A binder for this site on retinol-binding protein 1, a cellular carrier of vitamin A, faced a mixed chemical problem. A helix and nearby loops presented leucine, isoleucine and phenylalanine side chains alongside a lysine and an arginine, so a nonpolar surface had to be covered while the positive charges beside it kept either water or a partner. An 87-residue minibinder was varied against this surface, with each edit made on the best design so far, called the baseline. All structures were predicted, and every change in binding was computed from them rather than measured.

Target sequence: MPVDFTGYWKMLANENFEEYLRALDVNVALRKIANLLKPDKEIVQEGDHMIIRTLSTFRNYIMDFQVGKEFEEDLTGIDDRKCMTTVSWDGDKLECVQKGEKEGRGWTQWIEGDELHLEMRVEGVVCKQVFKKVN

Starting binder sequence: SLDVEAAETVLKAVREPNITADQIFDIIEALEAIFEDNKTPEVLRLIEKVLQAIFRKLKEKPENYSKEDMKEIYRRAKKLLKEVRAQ

In the starting model, the binder's first helix laid Leu2 against target Leu30, Glu5 and Thr9 against Phe58, and Val10 against Ile33. From its second helix, Gln23 and Ile27 met target Leu36, Ala33 met target Ala29, and both Asp26 and Glu29 formed salt bridges with target Lys32.

The first trial, A30G, sharply reduced predicted binding. Binder Ala30, in the second helix, had only grazed target Ala29, Lys32 and Ile33, yet the glycine variant could not be placed reliably on the target. Glycine removes the methyl group and makes a helix more flexible, and either effect may have contributed.

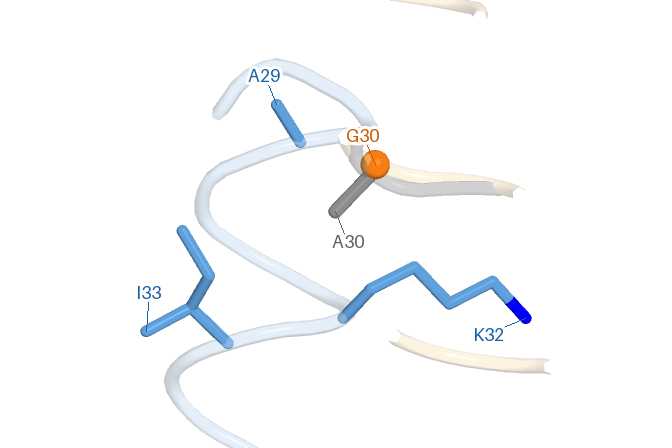
A30G is overlaid on the earlier pose, with the old side chain in gray, the new in orange, and target Ala29, Lys32 and Ile33 in blue. Throughout, dashed lines are the polar contacts of just the one model drawn; a bond that most other predictions lack is treated as absent in the text.

At the same position, A30N was predicted to be strongly deleterious. Again no dependable binding geometry emerged. Asparagine is larger, more polar and a poorer helix former than alanine, which suggested that this spot suited a small residue that favors a helix.

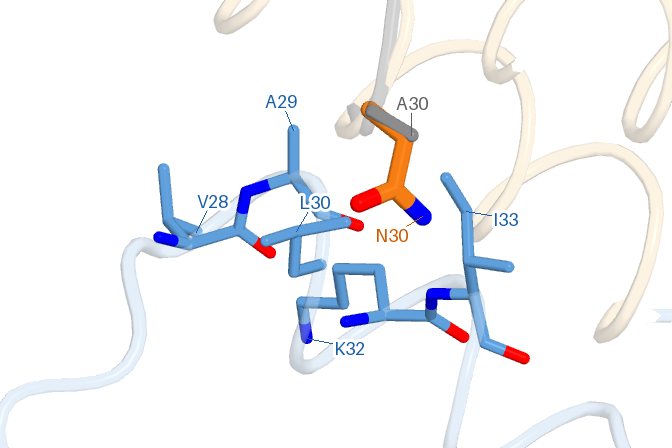
A30N is overlaid on the earlier pose beside target Val28, Ala29, Leu30, Lys32 and Ile33.

One turn back along the helix, D26A was expected to hurt binding severely. Binder Asp26 had paired with target Lys32, and without its carboxylate the model found no convincing arrangement of the complex. Loss of that charge pair was a plausible cause.

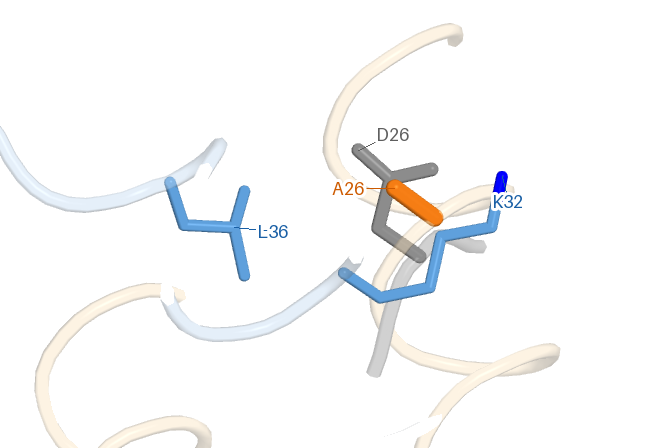
D26A is shown with target Lys32 and Leu36.

With E29D, predicted binding was essentially unchanged. Although shorter by a methylene group, the binder's new aspartate still lay against target Lys32 and kept the salt bridge, presumably because the flexible lysine could reach either acid. The starting design remained the baseline.

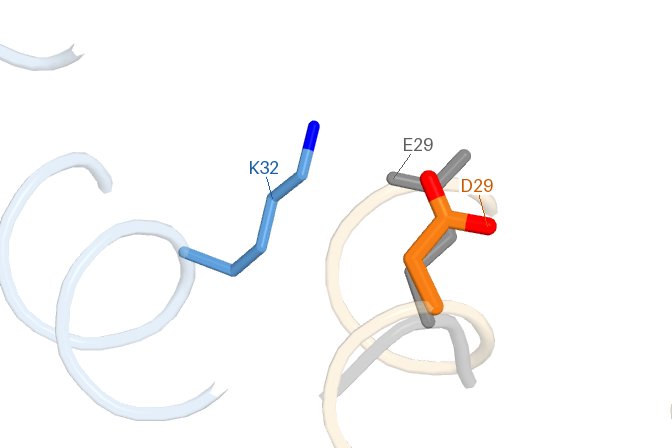
E29D is shown beside target Lys32.

In the first helix, A6L was predicted to stabilize the complex greatly. Binder Ala6 had scarcely reached target Ile33 and Phe58, whereas leucine rested against both and against Leu30. Binder Thr9 and Ala30 also settled onto target Ile33. The larger side chain appeared to fill a nonpolar gap between the target's helix and its Phe58 loop, and the edit was carried into the baseline.

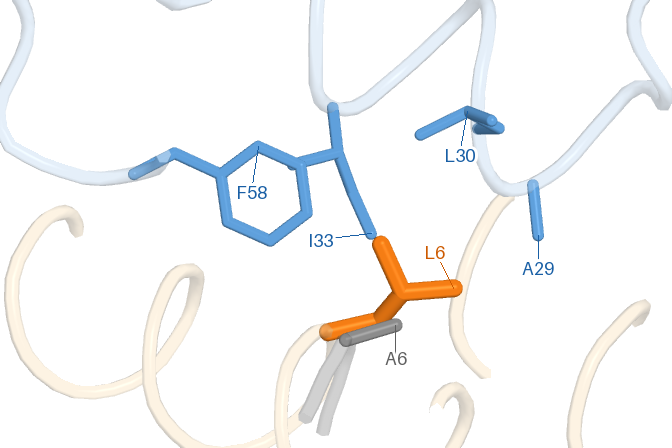
A6L is shown among target Ala29, Leu30, Ile33 and Phe58.

Q23M, in the second helix, reduced predicted binding. Glutamine and methionine both lay against target Leu36, so the extra hydrophobicity brought no new partner. The contacts did not explain the loss.

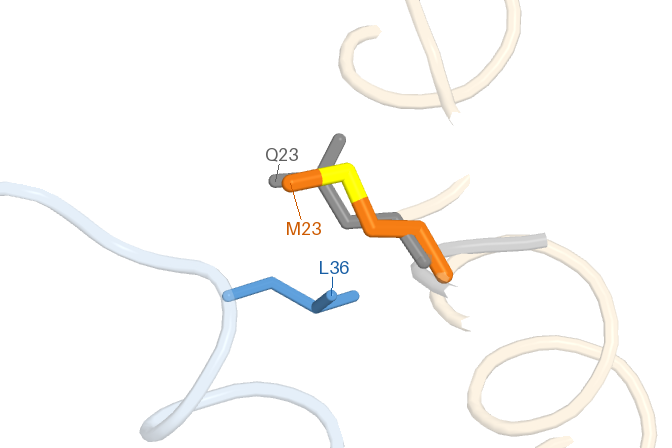
Q23M is shown next to target Leu36.

The edit E5I was predicted to destabilize the complex markedly. In the baseline, binder Glu5 formed a salt bridge with target Arg59, which isoleucine exchanged for nonpolar contact with Phe58. Binder Asp26 also came close to the like charge of target Glu18. Position 5 may have preferred a long, well-hydrated side chain to a hydrophobic one branched next to the backbone.

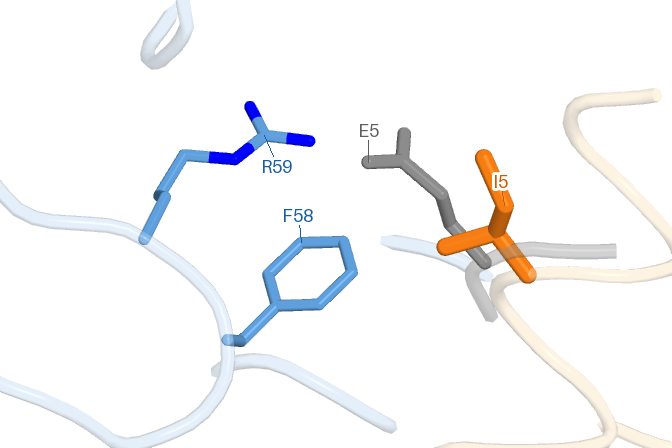
E5I is shown with target Phe58 and Arg59.

I27Q was expected to hurt binding. Binder Ile27 had leaned on target Leu36 from the second helix, and glutamine kept that contact while adding a hydrogen bond to the backbone of target Lys32. An amide must shed water to make such a bond, and the gain probably failed to repay that cost at a nonpolar contact.

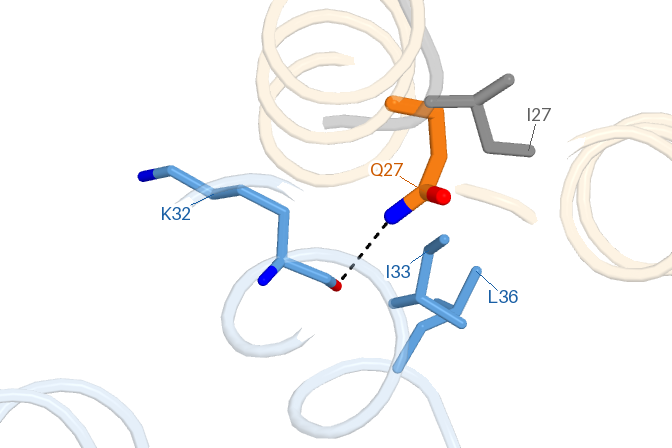
I27Q is shown against target Lys32, Ile33 and Leu36.

D26Y greatly reduced predicted binding. The binder's tyrosine lay across target Lys32 and Leu36 and hydrogen-bonded to Asn35, while binder Glu5 gained contact with target Phe58. The aspartate's salt bridge to Lys32 was gone, however. The added contacts apparently could not compensate for replacing a compact acid with a bulky neutral ring.

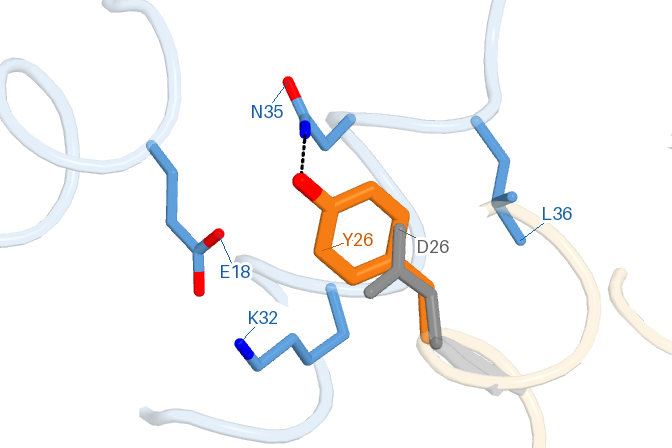
D26Y is shown with target Glu18, Lys32, Asn35 and Leu36.

The isomeric edit L6I was predicted to be neutral, and leucine stayed in the baseline. Isoleucine retained target Leu30 and Phe58 but traded Ile33 for Ala29. Elsewhere, binder Thr9 lost target Ile33, and binder Asp26 parted from target Lys32, breaking their salt bridge. Why these losses cost so little was unclear, which cautioned against explaining position 26 by its salt bridge alone.

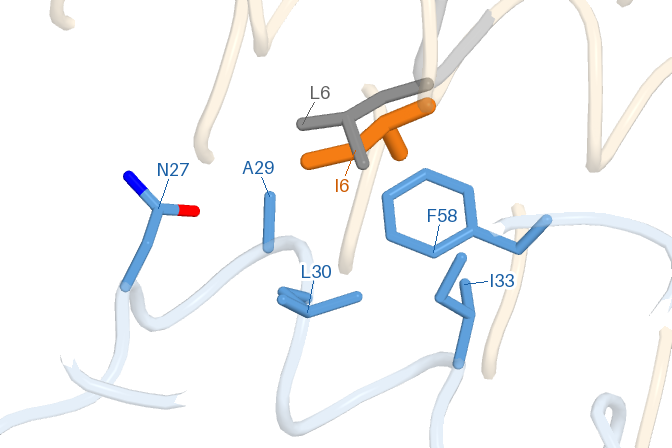
L6I is shown among target Asn27, Ala29, Leu30, Ile33 and Phe58.

Near the binder's amino terminus, L2F was predicted to be highly deleterious. Leu2 only brushed target Phe58 and Arg59 in the baseline, and the phenylalanine variant had no trustworthy bound orientation. The rigid ring may have been hard to accommodate, although such slight contacts did not account for so large an effect.

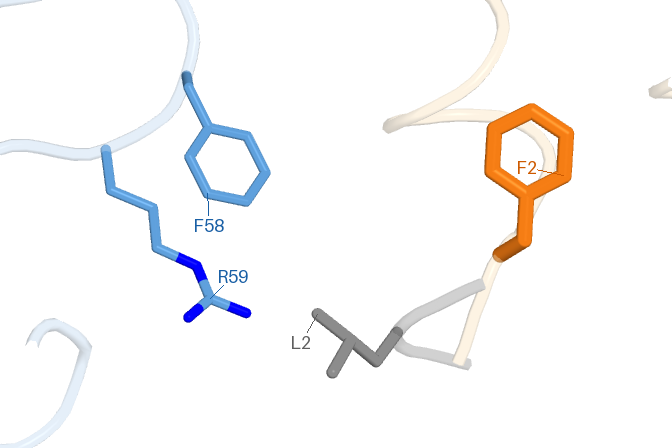
L2F is overlaid on the earlier pose near target Phe58 and Arg59.

Farther along the first helix, A13L improved predicted binding. Binder Ala13 had made no persistent contact with the target, but leucine reached target Leu36, and binder Asp26 gained contact with the same residue. Fuller burial of Leu36 was the likely benefit. Leu13 joined Leu6 in the baseline.

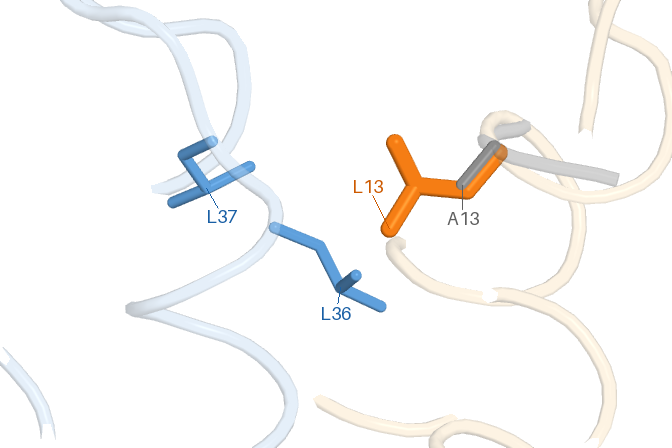
A13L is shown beside target Leu36 and Leu37.

V10A was expected to help, and it too entered the baseline. Binder Val10 had pressed against target Ile33, which alanine hardly reached, so the contacts alone gave no reason for the gain. One possibility was that, with leucines now a turn away on either side, a smaller residue relieved crowding. Alanine also favors a helix more than valine does.

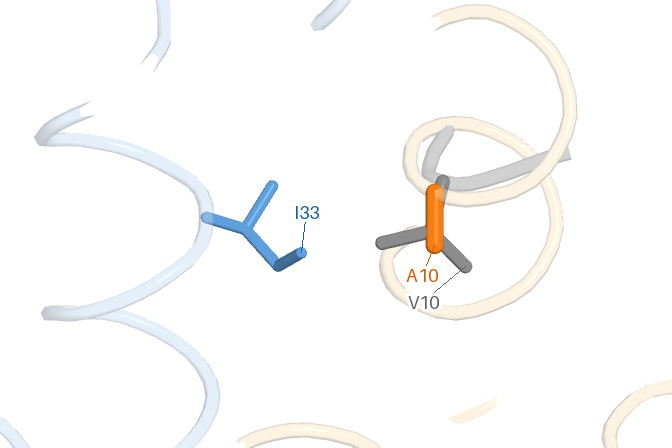
V10A is shown next to target Ile33.

The charge reversal D26K was predicted to destabilize the complex. Lysine stayed against target Leu36 but gave up both the contact and the salt bridge with target Lys32. Binder Glu29 also ceased to rest on Lys32, and binder Ala30 and Ile34 lost their hold on target Ala29. Repulsion between the lysines may have loosened the seating of the second helix.

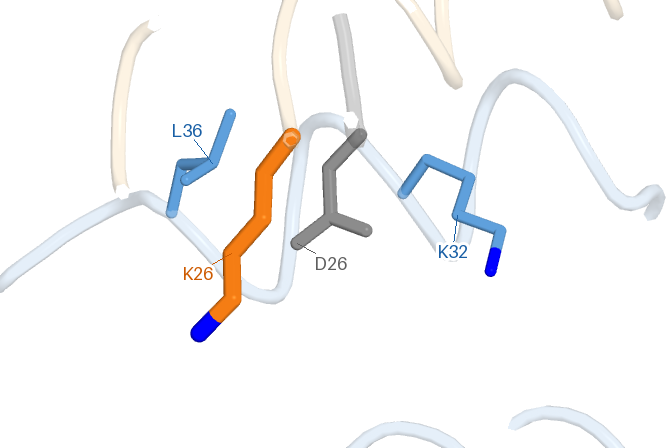
D26K is shown with target Lys32 and Leu36.

L13V left predicted binding about the same. Binder Leu13 by then touched target Ile33 as well as Leu36, whereas valine kept only Leu36. Reaching Leu36 therefore seemed to be the main contribution of this position. The baseline kept its leucine.

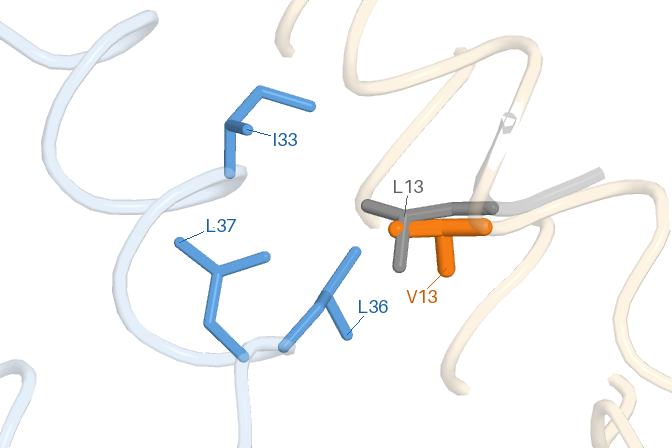
L13V is shown among target Ile33, Leu36 and Leu37.

A30Y was expected to hurt binding badly. Binder Ala30 now sat against target Ala29 and Ile33, and the much larger tyrosine found only those same partners. Meanwhile binder Leu6 lost target Ala29, and binder Asp26 lost its contact and salt bridge with target Lys32. The ring probably wedged the helices apart. Together with the glycine and asparagine trials, this pointed to a close approach for which alanine was well sized.

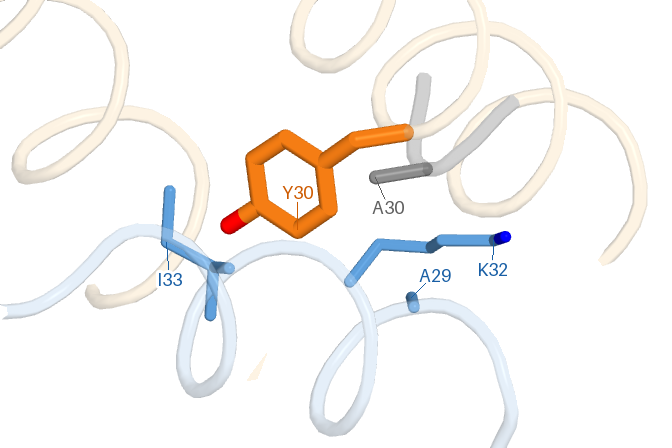
A30Y is shown against target Ala29, Lys32 and Ile33.

The edit L6V was predicted to be neutral, so Leu6 was retained. Valine reached target Ala29, Leu30, Ile33 and Phe58, just as leucine did. Binder Leu2 also met target Leu30, and binder Lys12 hydrogen-bonded to the backbone of target Thr57. Small adjustments of the first helix seemed able to accommodate different branched aliphatic residues here.

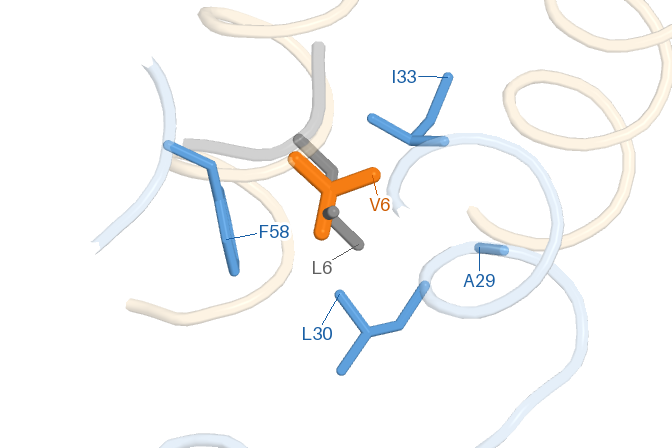
L6V is shown among target Ala29, Leu30, Ile33 and Phe58.

With T9W, predicted binding was reduced. Binder Thr9 had fitted against target Ile33 and Phe58 from the first helix. Tryptophan kept Phe58 but left Ile33 for the target's loop residues Leu37 and Thr57. The indole was perhaps too large for the original niche, and its loop contacts a poor substitute.

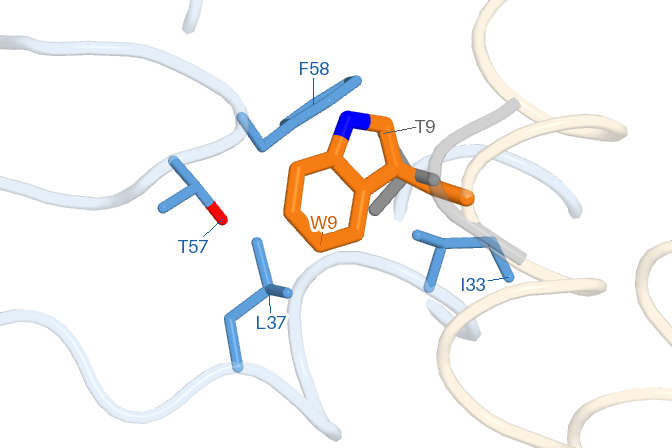
T9W is shown with target Ile33, Leu37, Thr57 and Phe58.

E5R was expected neither to help nor to hurt appreciably, and the baseline kept Glu5. Arginine lost the salt bridge and put a like charge near target Arg59, but it lay against target Phe58 and hydrogen-bonded to that residue's backbone. The salt bridge was thus replaceable in the model. Since isoleucine had also touched Phe58 and fared far worse, a long side chain capable of polar bonding seemed to matter more than the sign of its charge.

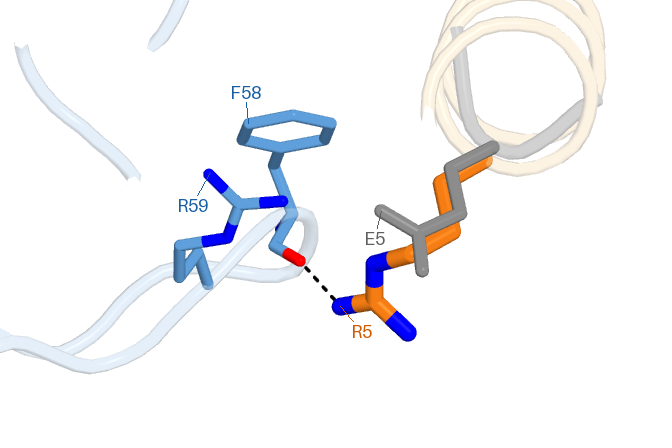
E5R is shown beside target Phe58 and Arg59.

The best design overall carried A6L/V10A/A13L, all in the first helix. Its predicted binding was greatly improved over the start, and its interface was modelled with confidence.

Final binder sequence: SLDVELAETALKLVREPNITADQIFDIIEALEAIFEDNKTPEVLRLIEKVLQAIFRKLKEKPENYSKEDMKEIYRRAKKLLKEVRAQ

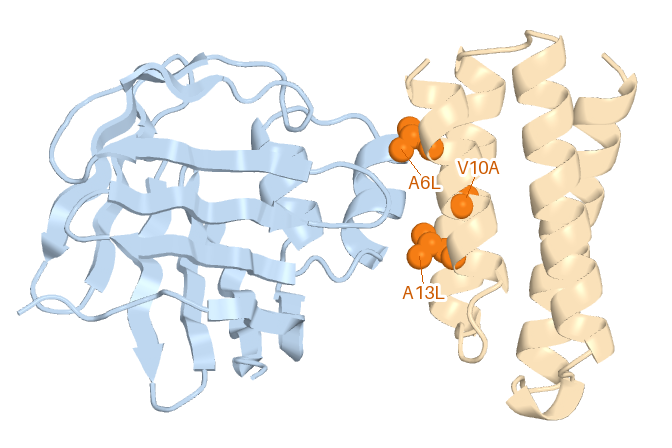
The whole final complex is shown with the target in pale blue, the binder in pale orange, and the side chains that differ from the start as orange spheres.

Taken together, the predictions favored a binder that covered the target's nonpolar surface with aliphatic side chains of moderate size. The largest gain came at binder position 6, facing target Ala29, Leu30, Ile33 and Phe58, where leucine, isoleucine and valine served about equally. Binder position 13 favored leucine or valine against target Leu36. With leucines at both positions, alanine was preferred to valine at position 10, and the compact Thr9 to tryptophan beside target Ile33 and Phe58. Binder position 5, next to the target's loop, accepted a long charged residue of either sign.

On the binder's second helix, the predictions favored acids around target Lys32, with aspartate at position 26 and either glutamate or aspartate at 29. They also favored keeping binder Gln23 and Ile27 against target Leu36, and especially binder Ala30 against target Ala29 and Ile33. The binder edits to avoid were aromatic rings at positions 2, 9, 26 and 30, glycine or asparagine at 30, removal or reversal of the charge at 26, isoleucine at 5, methionine at 23 and glutamine at 27. Added bulk was predicted to be beneficial only where a small side chain had left nonpolar target surface out of reach.